# Antibody Fv changes against the Son of sevenless homolog 1 PH domain

The target was the PH domain of mouse Son of sevenless homolog 1.

Target sequence: FIMEGTLTRVGAKHERHIFLFDGLMICCKSNHGQPRLPGASSAEYRLKEKFFMRKVQINDKDDTSEYKHAFEIILKDGNSVIFSAKSAEEKNNWMAALISLQYRS

Starting Fv, numbered sequentially along each chain: VH: EVQLVQSGAEVKKPGESLKISCKGSGYSFALYYMGWVRQMPGKGLEWMGIIRLIYNDKRYSPSFQGQVTISADKSITTAYLQWSSLKASDTAMYYCARMPFQGDDPEDDLWGQGTLVTVSS VL: DIVMTQTPLSSPVTLGQPASISCRSSQSLLDFYGQTGFSWLQQRPGQPPRLLIYEVSRRASGVPDRFSGSGAGTDFTLKISRVEAEDVGVYYCMQGARLPYTFGGGTKVEIK

Modelled complex:
Amino acid sequence: FIMEGTLTRVGAKHERHIFLFDGLMICCKSNHGQPRLPGASSAEYRLKEKFFMRKVQINDKDDTSEYKHAFEIILKDGNSVIFSAKSAEEKNNWMAALISLQYRS
Amino acid sequence: EVQLVQSGAEVKKPGESLKISCKGSGYSFALYYMGWVRQMPGKGLEWMGIIRLIYNDKRYSPSFQGQVTISADKSITTAYLQWSSLKASDTAMYYCARMPFQGDDPEDDLWGQGTLVTVSS
Amino acid sequence: DIVMTQTPLSSPVTLGQPASISCRSSQSLLDFYGQTGFSWLQQRPGQPPRLLIYEVSRRASGVPDRFSGSGAGTDFTLKISRVEAEDVGVYYCMQGARLPYTFGGGTKVEIK
């Protein structure tokens, strides 16, 4: 376990809660938007994306009218997803962490 | 509201060109993928290809590669499917669809009403 | 290409009785995001298709709970617990896990 936080997947309704492990990025949809019932737990995440960092390419994305502070994860088959952070600093921190994991042996 | 509206039915002769349209409204057009699906008379659905508007690229089913052109104009939120030279075997209903597996919004699936293309001598 | 094989081709059903449709994929539908990219579509006569079920078992918005989806491995099933007149049409399975996306051949549900 290396870090966690939130990013917006461009085009998705819900934010992604990100769990970053050595070589693996897990992206979940939180159940926090559901009613707060007695016994409800933060463990009710639903897996949405899973990325093996050695199998993807990380691209910087310039700001556009559609998104800001974004980077792209490109899969081997050319499929990709764009994540948007809340700030340029947060974007840079995520990109640095993800790229560093691609060089680990 | 959130909708895809396709251009009207077409009656054409073999060898003619055709460009049909699919206009999206009520959502952020450039953020989604737009797919095209063919349904020949009395037959099932066939995926033709997709345009990924964010990336400005196109992916075709092998059966349709080189047979049609998929394009879009983001400024008028419109996707296009076009033939340079129609064949009688192109007679079919053509649907545009906002692809259901982009992000976590499959419950927001969206299909155009269809464009019937008839190609006969 | 992933081949999607549907059975039966036609399912005539008495009103109020259940219907069951099967779909088999030629390979795993676990997509690059870790989700199972399998859906059921309904096409009523004269209408465009609409999404019924996504991610194997999740009902799309506005779909009645008499529709249910299940699956294990490469075998998937759509069940209609009590068929109503509005359920007449052709049902397609679809995989969206790998390009090119592919459809099953369709199952016509009709009232006998």
């Amino acid at each position: 376990f290396i870090m966690e936080g939130t990013l917006t997947r461009v085009g998705a309704k819900h934010e992604r809660h990100i769990f970053l492990f050595d070589g693996l990025m897990i992206c979940c949809k939180s159940n926090h938007g559901q009613p707060r019932l007695p016994g409800a737990s933060s463990a009710e995440y639903r897996l949405k994306e899973k990325f093996f960092m050695r199998k993807v390419q990380i691209n910087d994305k310039d700001d556009t009218s559609e998104y800001k502070h974004a980077f792209e994860i490109i899969l081997k088959d050319g499929n990709s997803v764009i994540f948007s952070a809340k700030s340029a600093e947060e974007k840079n921190n995520w990109m640095a962490a993800l790229i560093s994991l691609q060089y680990r042996s | 509201e959130v909708q895809l509206v396709q251009s009207g039915a077409e009656v054409k002769k073999p060898g003619e060109s055709l460009k049909i349209s699919c206009k999206g409204s009520g959502y952020s057009f450039a953020l989604y993928y737009m797919g095209w699906v063919r349904q020949m008379p009395g037959k099932g659905l066939e995926w033709m290809g997709i345009i990924r508007l964010i990336y400005n690229d196109k992916r075709y089913s092998p059966s349709f590669q080189g047979q049609v052109t998929i394009s879009a104009d983001k400024s008028i939120t419109t996707a296009y499917l076009q033939w340079s030279s129609l064949k009688a075997s192109d007679t079919a209903m053509y649907y545009c669809a906002r692809m259901p597996f982009q992000g976590d919004d499959p419950e927001d699936d969206l299909w155009g009403q269809g464009t019937l293309v008839t190609v006969s001598s | 290409d992933i081949v999607m094989t549907q059975t039966p081709l036609s399912s005539p059903v008495t009103l109020g009785q259940p219907a069951s449709i099967s779909c088999r994929s030629s390979q795993s539908l676990l997509d690059f995001y870790g989700q199972t990219g399998f859906s059921w579509l309904q096409q009523r006569p004269g209408q465009p298709p609409r999404l019924l079920i996504y991610e194997v078992s999740r009902r799309a918005s506005g779909v009645p709970d008499r529709f249910s989806g299940s699956g294990a491995g490469t075998d998937f099933t759509l069940k209609i617990s009590r068929v109503e007149a509005e359920d007449v049409g052709v049902y397609y399975c679809m995989q969206g896990a790998r390009l090119p996306y592919t459809f099953g051949g369709g199952t016509k549900v009709e009232i006998k």

All structures and binding effects described here came from computer predictions, not from laboratory measurements.

## Heavy Q102P

Heavy Q102, in CDR-H3, only grazed target R9. The predicted consequence of Q102P was weakened binding, so the parent sequence was kept. The design could not be placed reliably on the target. Proline removes a backbone NH and restricts loop shape, which may have mattered more than the faint contact.

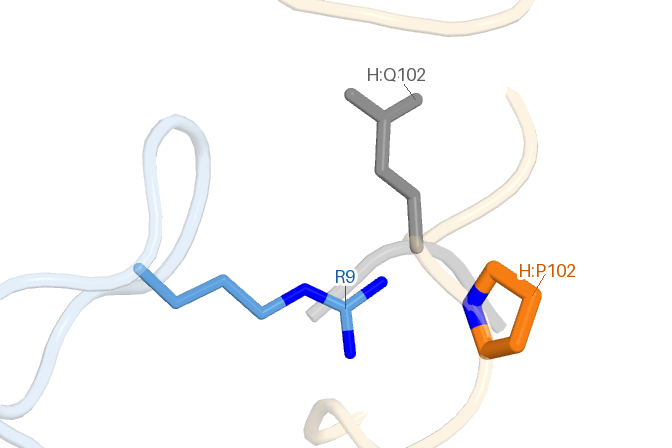
Heavy Q102P overlaid on the parent pose near target R9, with the old side chain gray, the new one orange and target residues blue. Here and below, any dashes link polar atoms that lie close in one sampled model; the text counts only contacts that most of the models share.

## Heavy I54L and D104G

Heavy I54 rested against target I82. Heavy D104 touched target A12, hydrogen-bonded to H14 and the K13 backbone, and formed a salt bridge with R16. The effect on computed binding, judged against the parent sequence, was a reduction, and the pair was dropped. No dependable pose emerged. Removing an acid from this basic patch was a plausible cause, though the leucine could also have contributed.

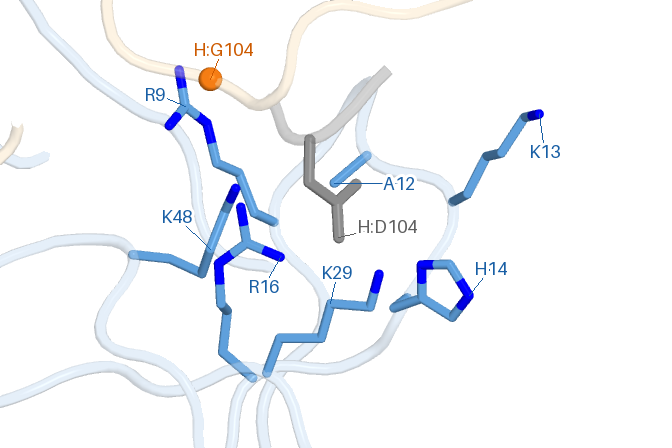
Heavy D104G overlaid on the parent pose near target A12, K13, H14 and R16.

## Heavy I54L and D104Y

This design again put leucine opposite target I82, while tyrosine replaced the aspartate paired with target R16. The variant looked like a worse binder than the parent sequence in the prediction and was set aside. Its placement was uncertain. Tyrosine could not supply the missing charge, but since both designs shared I54L, neither isolated heavy position 104.

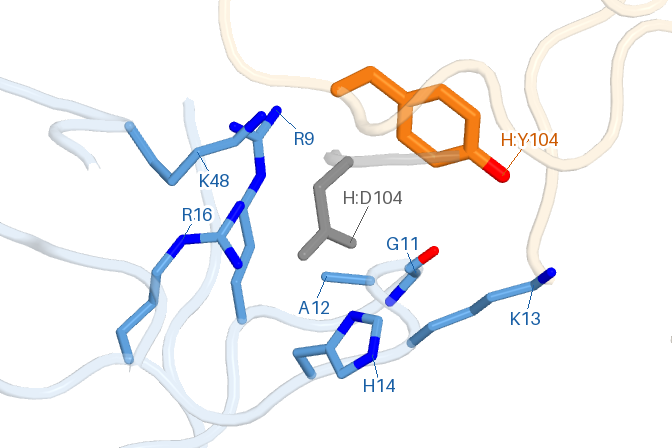
Heavy D104Y overlaid on the parent pose near target K13, H14 and R16.

## Heavy R52S, D104W and D108W with light Q35Y

Heavy R52 brushed target G78, N79 and S80, heavy D104 and D108 paired with target R16 and K13 respectively, and light Q35 lay against target K48. Predicted affinity following the four changes turned out lower, and none was kept. There was no trustworthy pose to inspect. Trading two acids for bulky tryptophans probably suited the basic surface poorly.

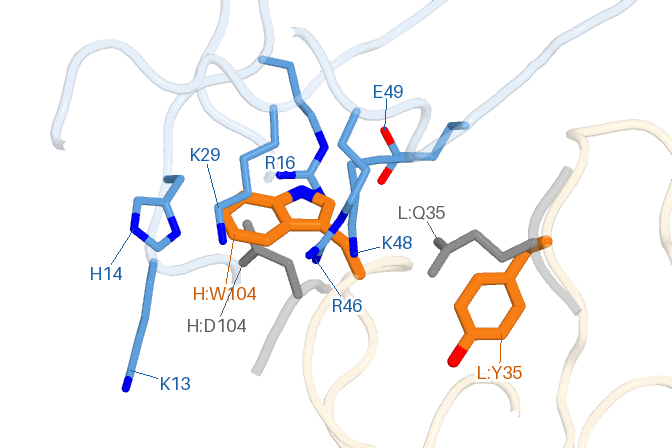
Heavy D104W and light Q35Y overlaid on the parent pose near target K13, R16 and K48.

## Heavy Y32R with light Y33F, Q35V and R58Y

Heavy Y32 skimmed target G11. Light Y33 sat against target E49, F51, L75 and V81, with a backbone hydrogen bond to K50. Light Q35 touched target K48, and light R58 lay against the similarly charged target R46. Due to these changes, the modelled interaction was reinforced, and this design became the parent sequence.

Heavy R32 now touched target G11 and hydrogen-bonded to its backbone. Light F33 kept the packing without the backbone bond, light V35 reached target L47 as well as K48, and light Y58 met target R46 without charge repulsion.

The pose also shifted. Heavy D104 lost its bonds to target K13 and R16, while heavy D105 took over the R16 salt bridge. Heavy E107 paired with target K29, and the heavy G103 backbone bonded to target R9. Relieved repulsion and the new pairings may both have helped, but no single change could be credited.

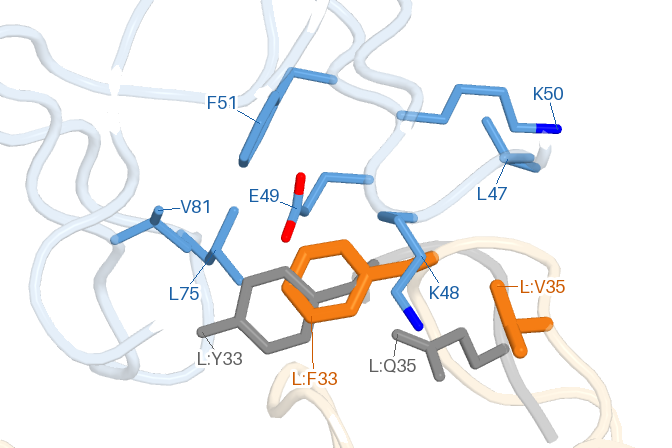
Light Y33F and Q35V beside target L47, K48, E49, F51 and L75.

## Heavy D104G with light F32Q

In the shifted pose, heavy D104 made only glancing contact with target R9, G11 and K48, while light F32 leaned on target L75. The predicted consequence of changing both was strengthened binding, and both changes were carried forward.

The heavy G104 backbone hydrogen-bonded to target K48, and heavy D105 settled against target K13 and H14. Light Q32 only brushed target K50, L75 and D77. With heavy D105 now supplying the charge, glycine's flexibility may have become useful where it had earlier meant losing a salt bridge. The accompanying change differed too, so this remained an inference.

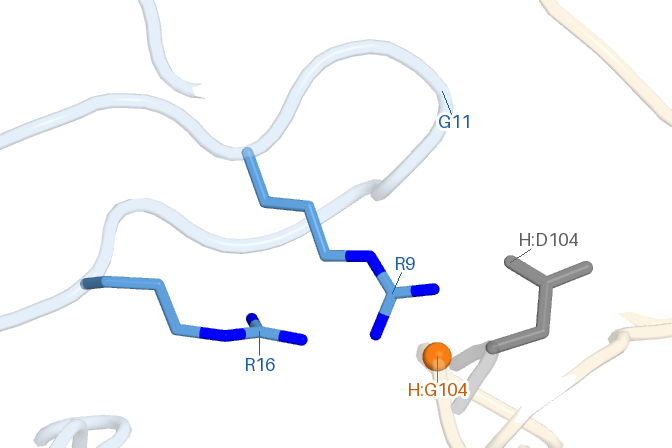
Heavy D104G near target R9, G11 and R16.

## Heavy R32Y

This reversion replaced the arginine that touched target G11 and bonded to its backbone. Its effect on predicted binding, relative to the parent sequence, was a reduction, so arginine stayed. Tyrosine still lay against G11 but made no hydrogen bond, and heavy D105 lost its packing on target K13. That suggested the arginine's bond was worth more than contact alone.

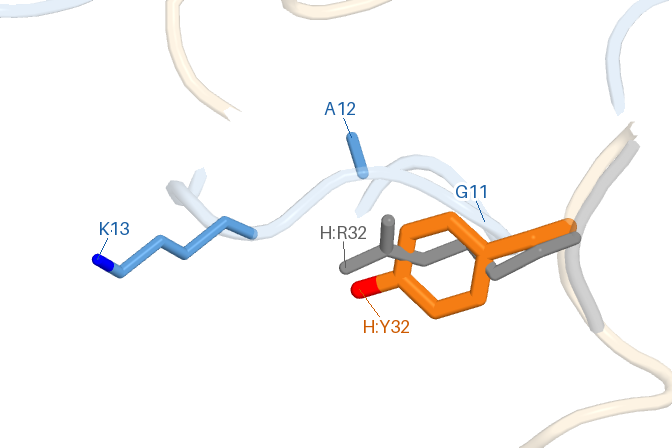
Heavy R32Y near target G11, A12 and K13.

## Light S57P

Light S57, in CDR-L2, had no consistent contact with the target. The S57P variant looked like a better binder than the parent sequence in the prediction and was adopted. Proline made no consistent contact in this design either, so the contacts did not explain the gain. Stiffening of the loop was one possibility.

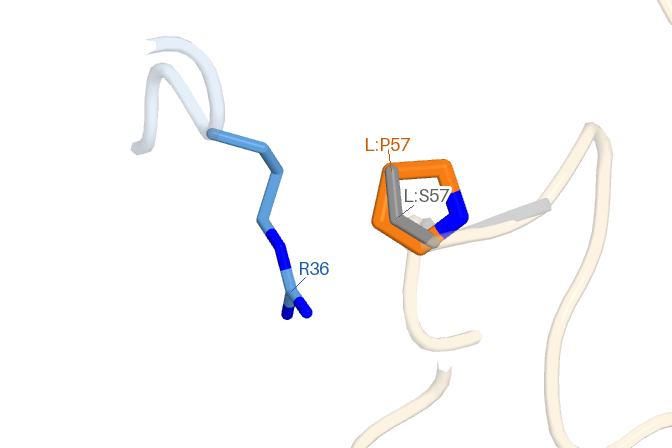
Light S57P with target R36.

## Heavy E107L and D108N

Heavy E107 formed a salt bridge with target K29 and a hydrogen bond with H14, while heavy D108 lay against target K13. Computed affinity following these changes turned out much lower, and the parent sequence stood. No reliable pose was found. Stripping two negative charges from a loop facing lysines was the likely cause, although their shares could not be separated.

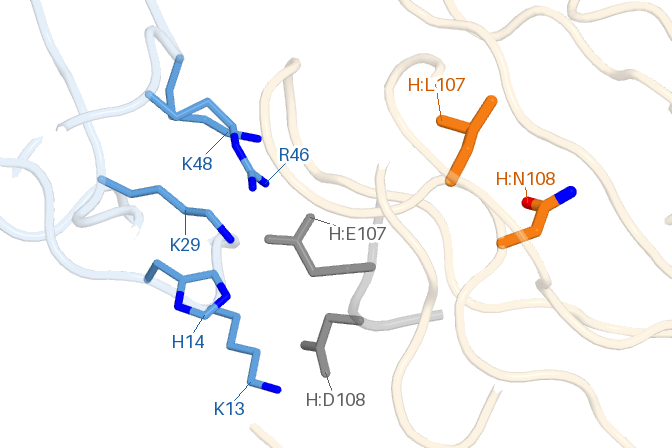
Heavy E107L and D108N overlaid on the parent pose near target K13, H14 and K29.

## Light F38L

Light F38, in CDR-L1, made no lasting contact with the target. Due to F38L, the predicted interaction was undermined, and phenylalanine was retained. Leucine made no lasting contact either, leaving the loss unexplained at the interface. The larger ring may have supported neighbouring loops.

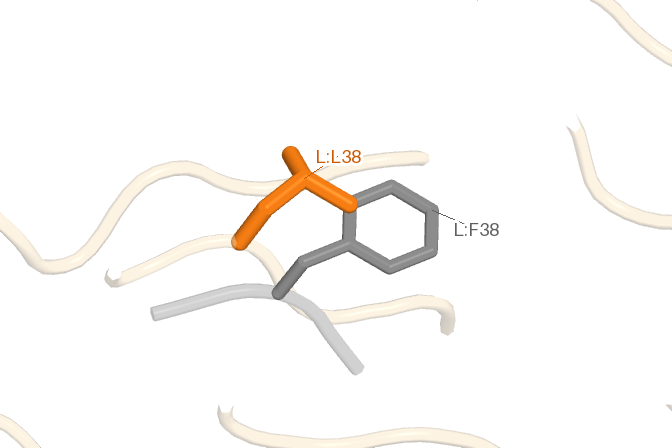
Light F38L, with no target residue close enough to draw.

## Heavy Y33F

Heavy Y33 lightly touched target V10 and G11. The consequence of removing its hydroxyl was weakened binding in the prediction, so tyrosine stayed. Phenylalanine had no stable target contact, and heavy Q102 came away from target N79. Light Y54 and E55 gained contacts with target R46, apparently without compensating. The hydroxyl may have helped position the heavy loops.

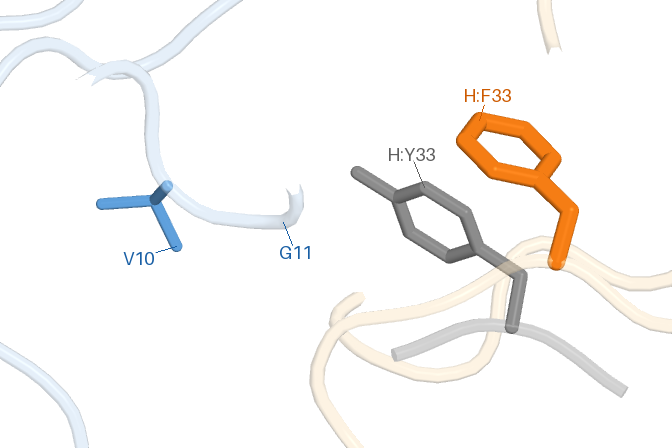
Heavy Y33F near target V10 and G11.

## Heavy D105S

Heavy D105 nestled against target K13 and H14, hydrogen-bonded to both backbones, and formed salt bridges with target R16 and K48. The effect of D105S on modelled binding was a large reduction from the parent sequence, and it was discarded. The design had no convincing pose. Serine, shorter and uncharged, presumably could not sustain that network.

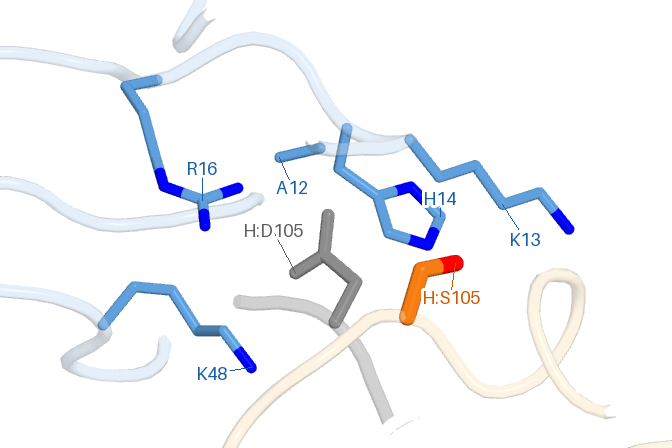
Heavy D105S overlaid on the parent pose near target K13, H14, R16 and K48.

## Heavy Y33D and D108G

Heavy Y33 grazed target V10 and G11, and heavy D108 rested on target K13. This variant was predicted to be a far worse binder than the parent sequence and was not kept. Its pose was unresolved. Losing the tyrosine had already proved costly, and glycine may also have loosened CDR-H3, but neither change was tested alone.

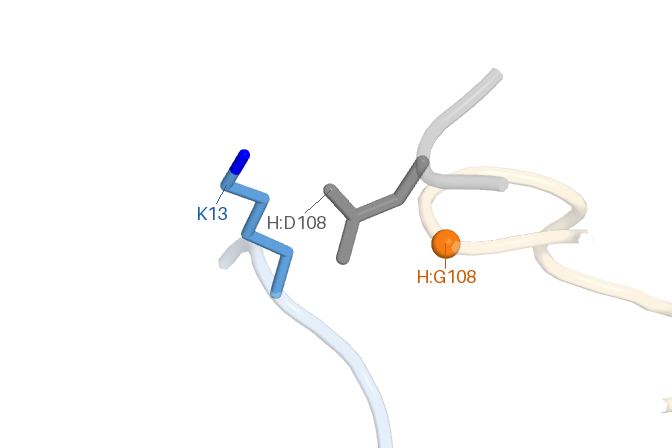
Heavy D108G near target K13.

## Heavy P100T

Heavy P100, in CDR-H3, had no persistent target contact. Predicted affinity following P100T turned out higher, and the change joined the parent sequence. Threonine likewise had no persistent contact. Elsewhere, light F33 gained packing against target K50, and light Y54 lost a hydrogen bond to target R46. These shifts did not clearly explain the gain, which may have come from a freer loop backbone.

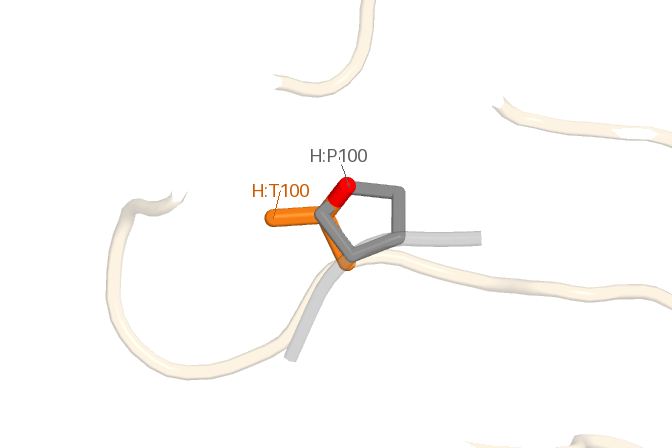
Heavy P100T, with no target residue close enough to draw.

## Heavy M34I and F101S with light Q32F and F33Y

Heavy M34 had no regular target contact, while heavy F101 touched target N79 and bonded through its backbone to target R9. Light Q32 brushed target K50, L75 and D77, and light F33 lay against target E49, K50, F51 and L75. Due to these four changes, the computed interaction was severely undermined, and all were dropped.

Light F32 regained target L75, and light Y33 touched target E49, F51 and V81 and restored the K50 backbone bond. Heavy I34 made no regular contact, and heavy S101 merely grazed target R9. Heavy R52, Y55 and R59 lost hydrogen bonds to target S80, K61 and N79 respectively. The heavy-chain losses probably outweighed the light-chain gains.

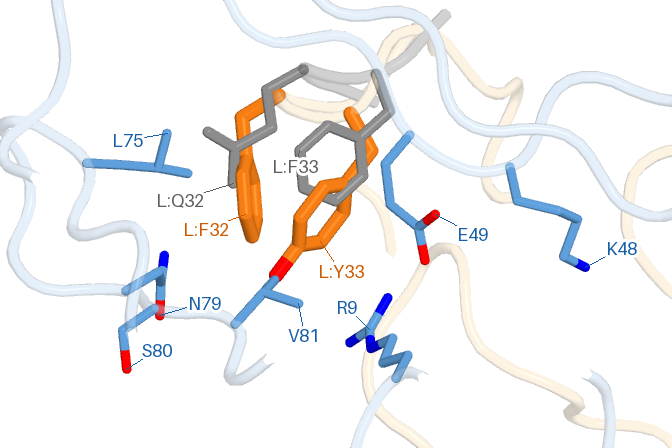
Light F33Y and Q32F near target K48, E49, L75 and V81.

## Heavy Q102P on the updated parent sequence

Heavy Q102 by now lay against target N79 and made a backbone hydrogen bond to target R9. The predicted consequence of Q102P was weakened binding, so glutamine remained. Proline held no steady contact. Heavy F101 also lost its bond to target R9, although heavy G103 gained one, and heavy E107 came off target K13. Both tests of this change were consistent with proline distorting the loop.

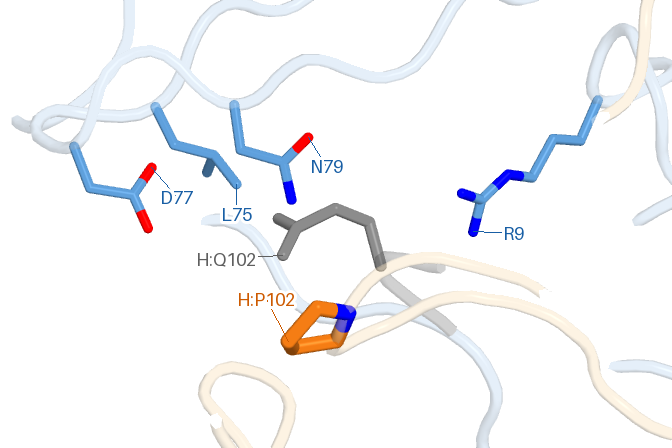
Heavy Q102P near target R9, L75, D77 and N79.

## The best design and what the predictions favored

The best design was the one produced by heavy P100T. It carried heavy Y32R, P100T and D104G with light F32Q, Y33F, Q35V, S57P and R58Y. It was predicted to bind far better than the starting Fv, with a confidently modelled interface.

Final sequence: VH: EVQLVQSGAEVKKPGESLKISCKGSGYSFALRYMGWVRQMPGKGLEWMGIIRLIYNDKRYSPSFQGQVTISADKSITTAYLQWSSLKASDTAMYYCARMTFQGGDPEDDLWGQGTLVTVSS VL: DIVMTQTPLSSPVTLGQPASISCRSSQSLLDQFGVTGFSWLQQRPGQPPRLLIYEVPYRASGVPDRFSGSGAGTDFTLKISRVEAEDVGVYYCMQGARLPYTFGGGTKVEIK

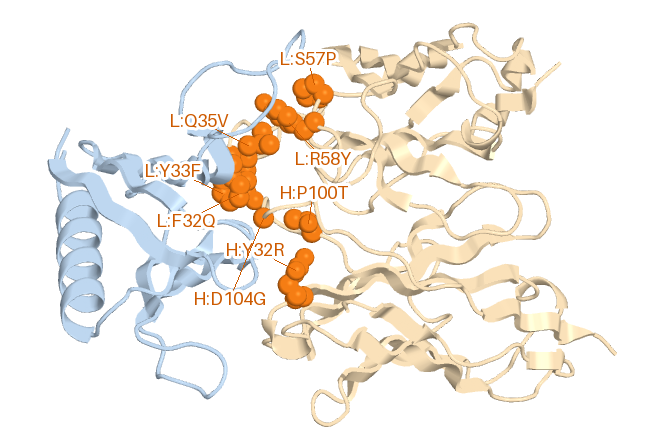
The final complex, with the target pale blue, the binder pale orange and the changed side chains as orange spheres.

The predictions favored an acidic CDR-H3 against the target's basic patch of K13, R16, K29 and K48. Heavy D105 had the clearest support, with heavy E107 and D108 supported as a pair. Nearby, the backbones of heavy F101 and Q102 bonded to target R9, and that of heavy G104 to target K48. Arginine was preferred to tyrosine at heavy 32, where it bonded to target G11. Heavy R52, Y55 and R59 supplied further hydrogen bonds, while hydrophobic heavy L31 and I54 covered target V10 and I82.

On the light chain, the favored design placed an aromatic ring at 33 against target F51 and L75, a small hydrophobic residue at 35 against target L47, and an acid at 55 against target K48. Light P57 ended up against target A40, and uncharged light Y58 against target R46. Of these, only the proline was tested alone.

The predictions disfavored removing engaged CDR-H3 acids, putting proline at heavy 102, and trimming heavy Y33 or light F38, even though those two aromatics made little or no contact with the target.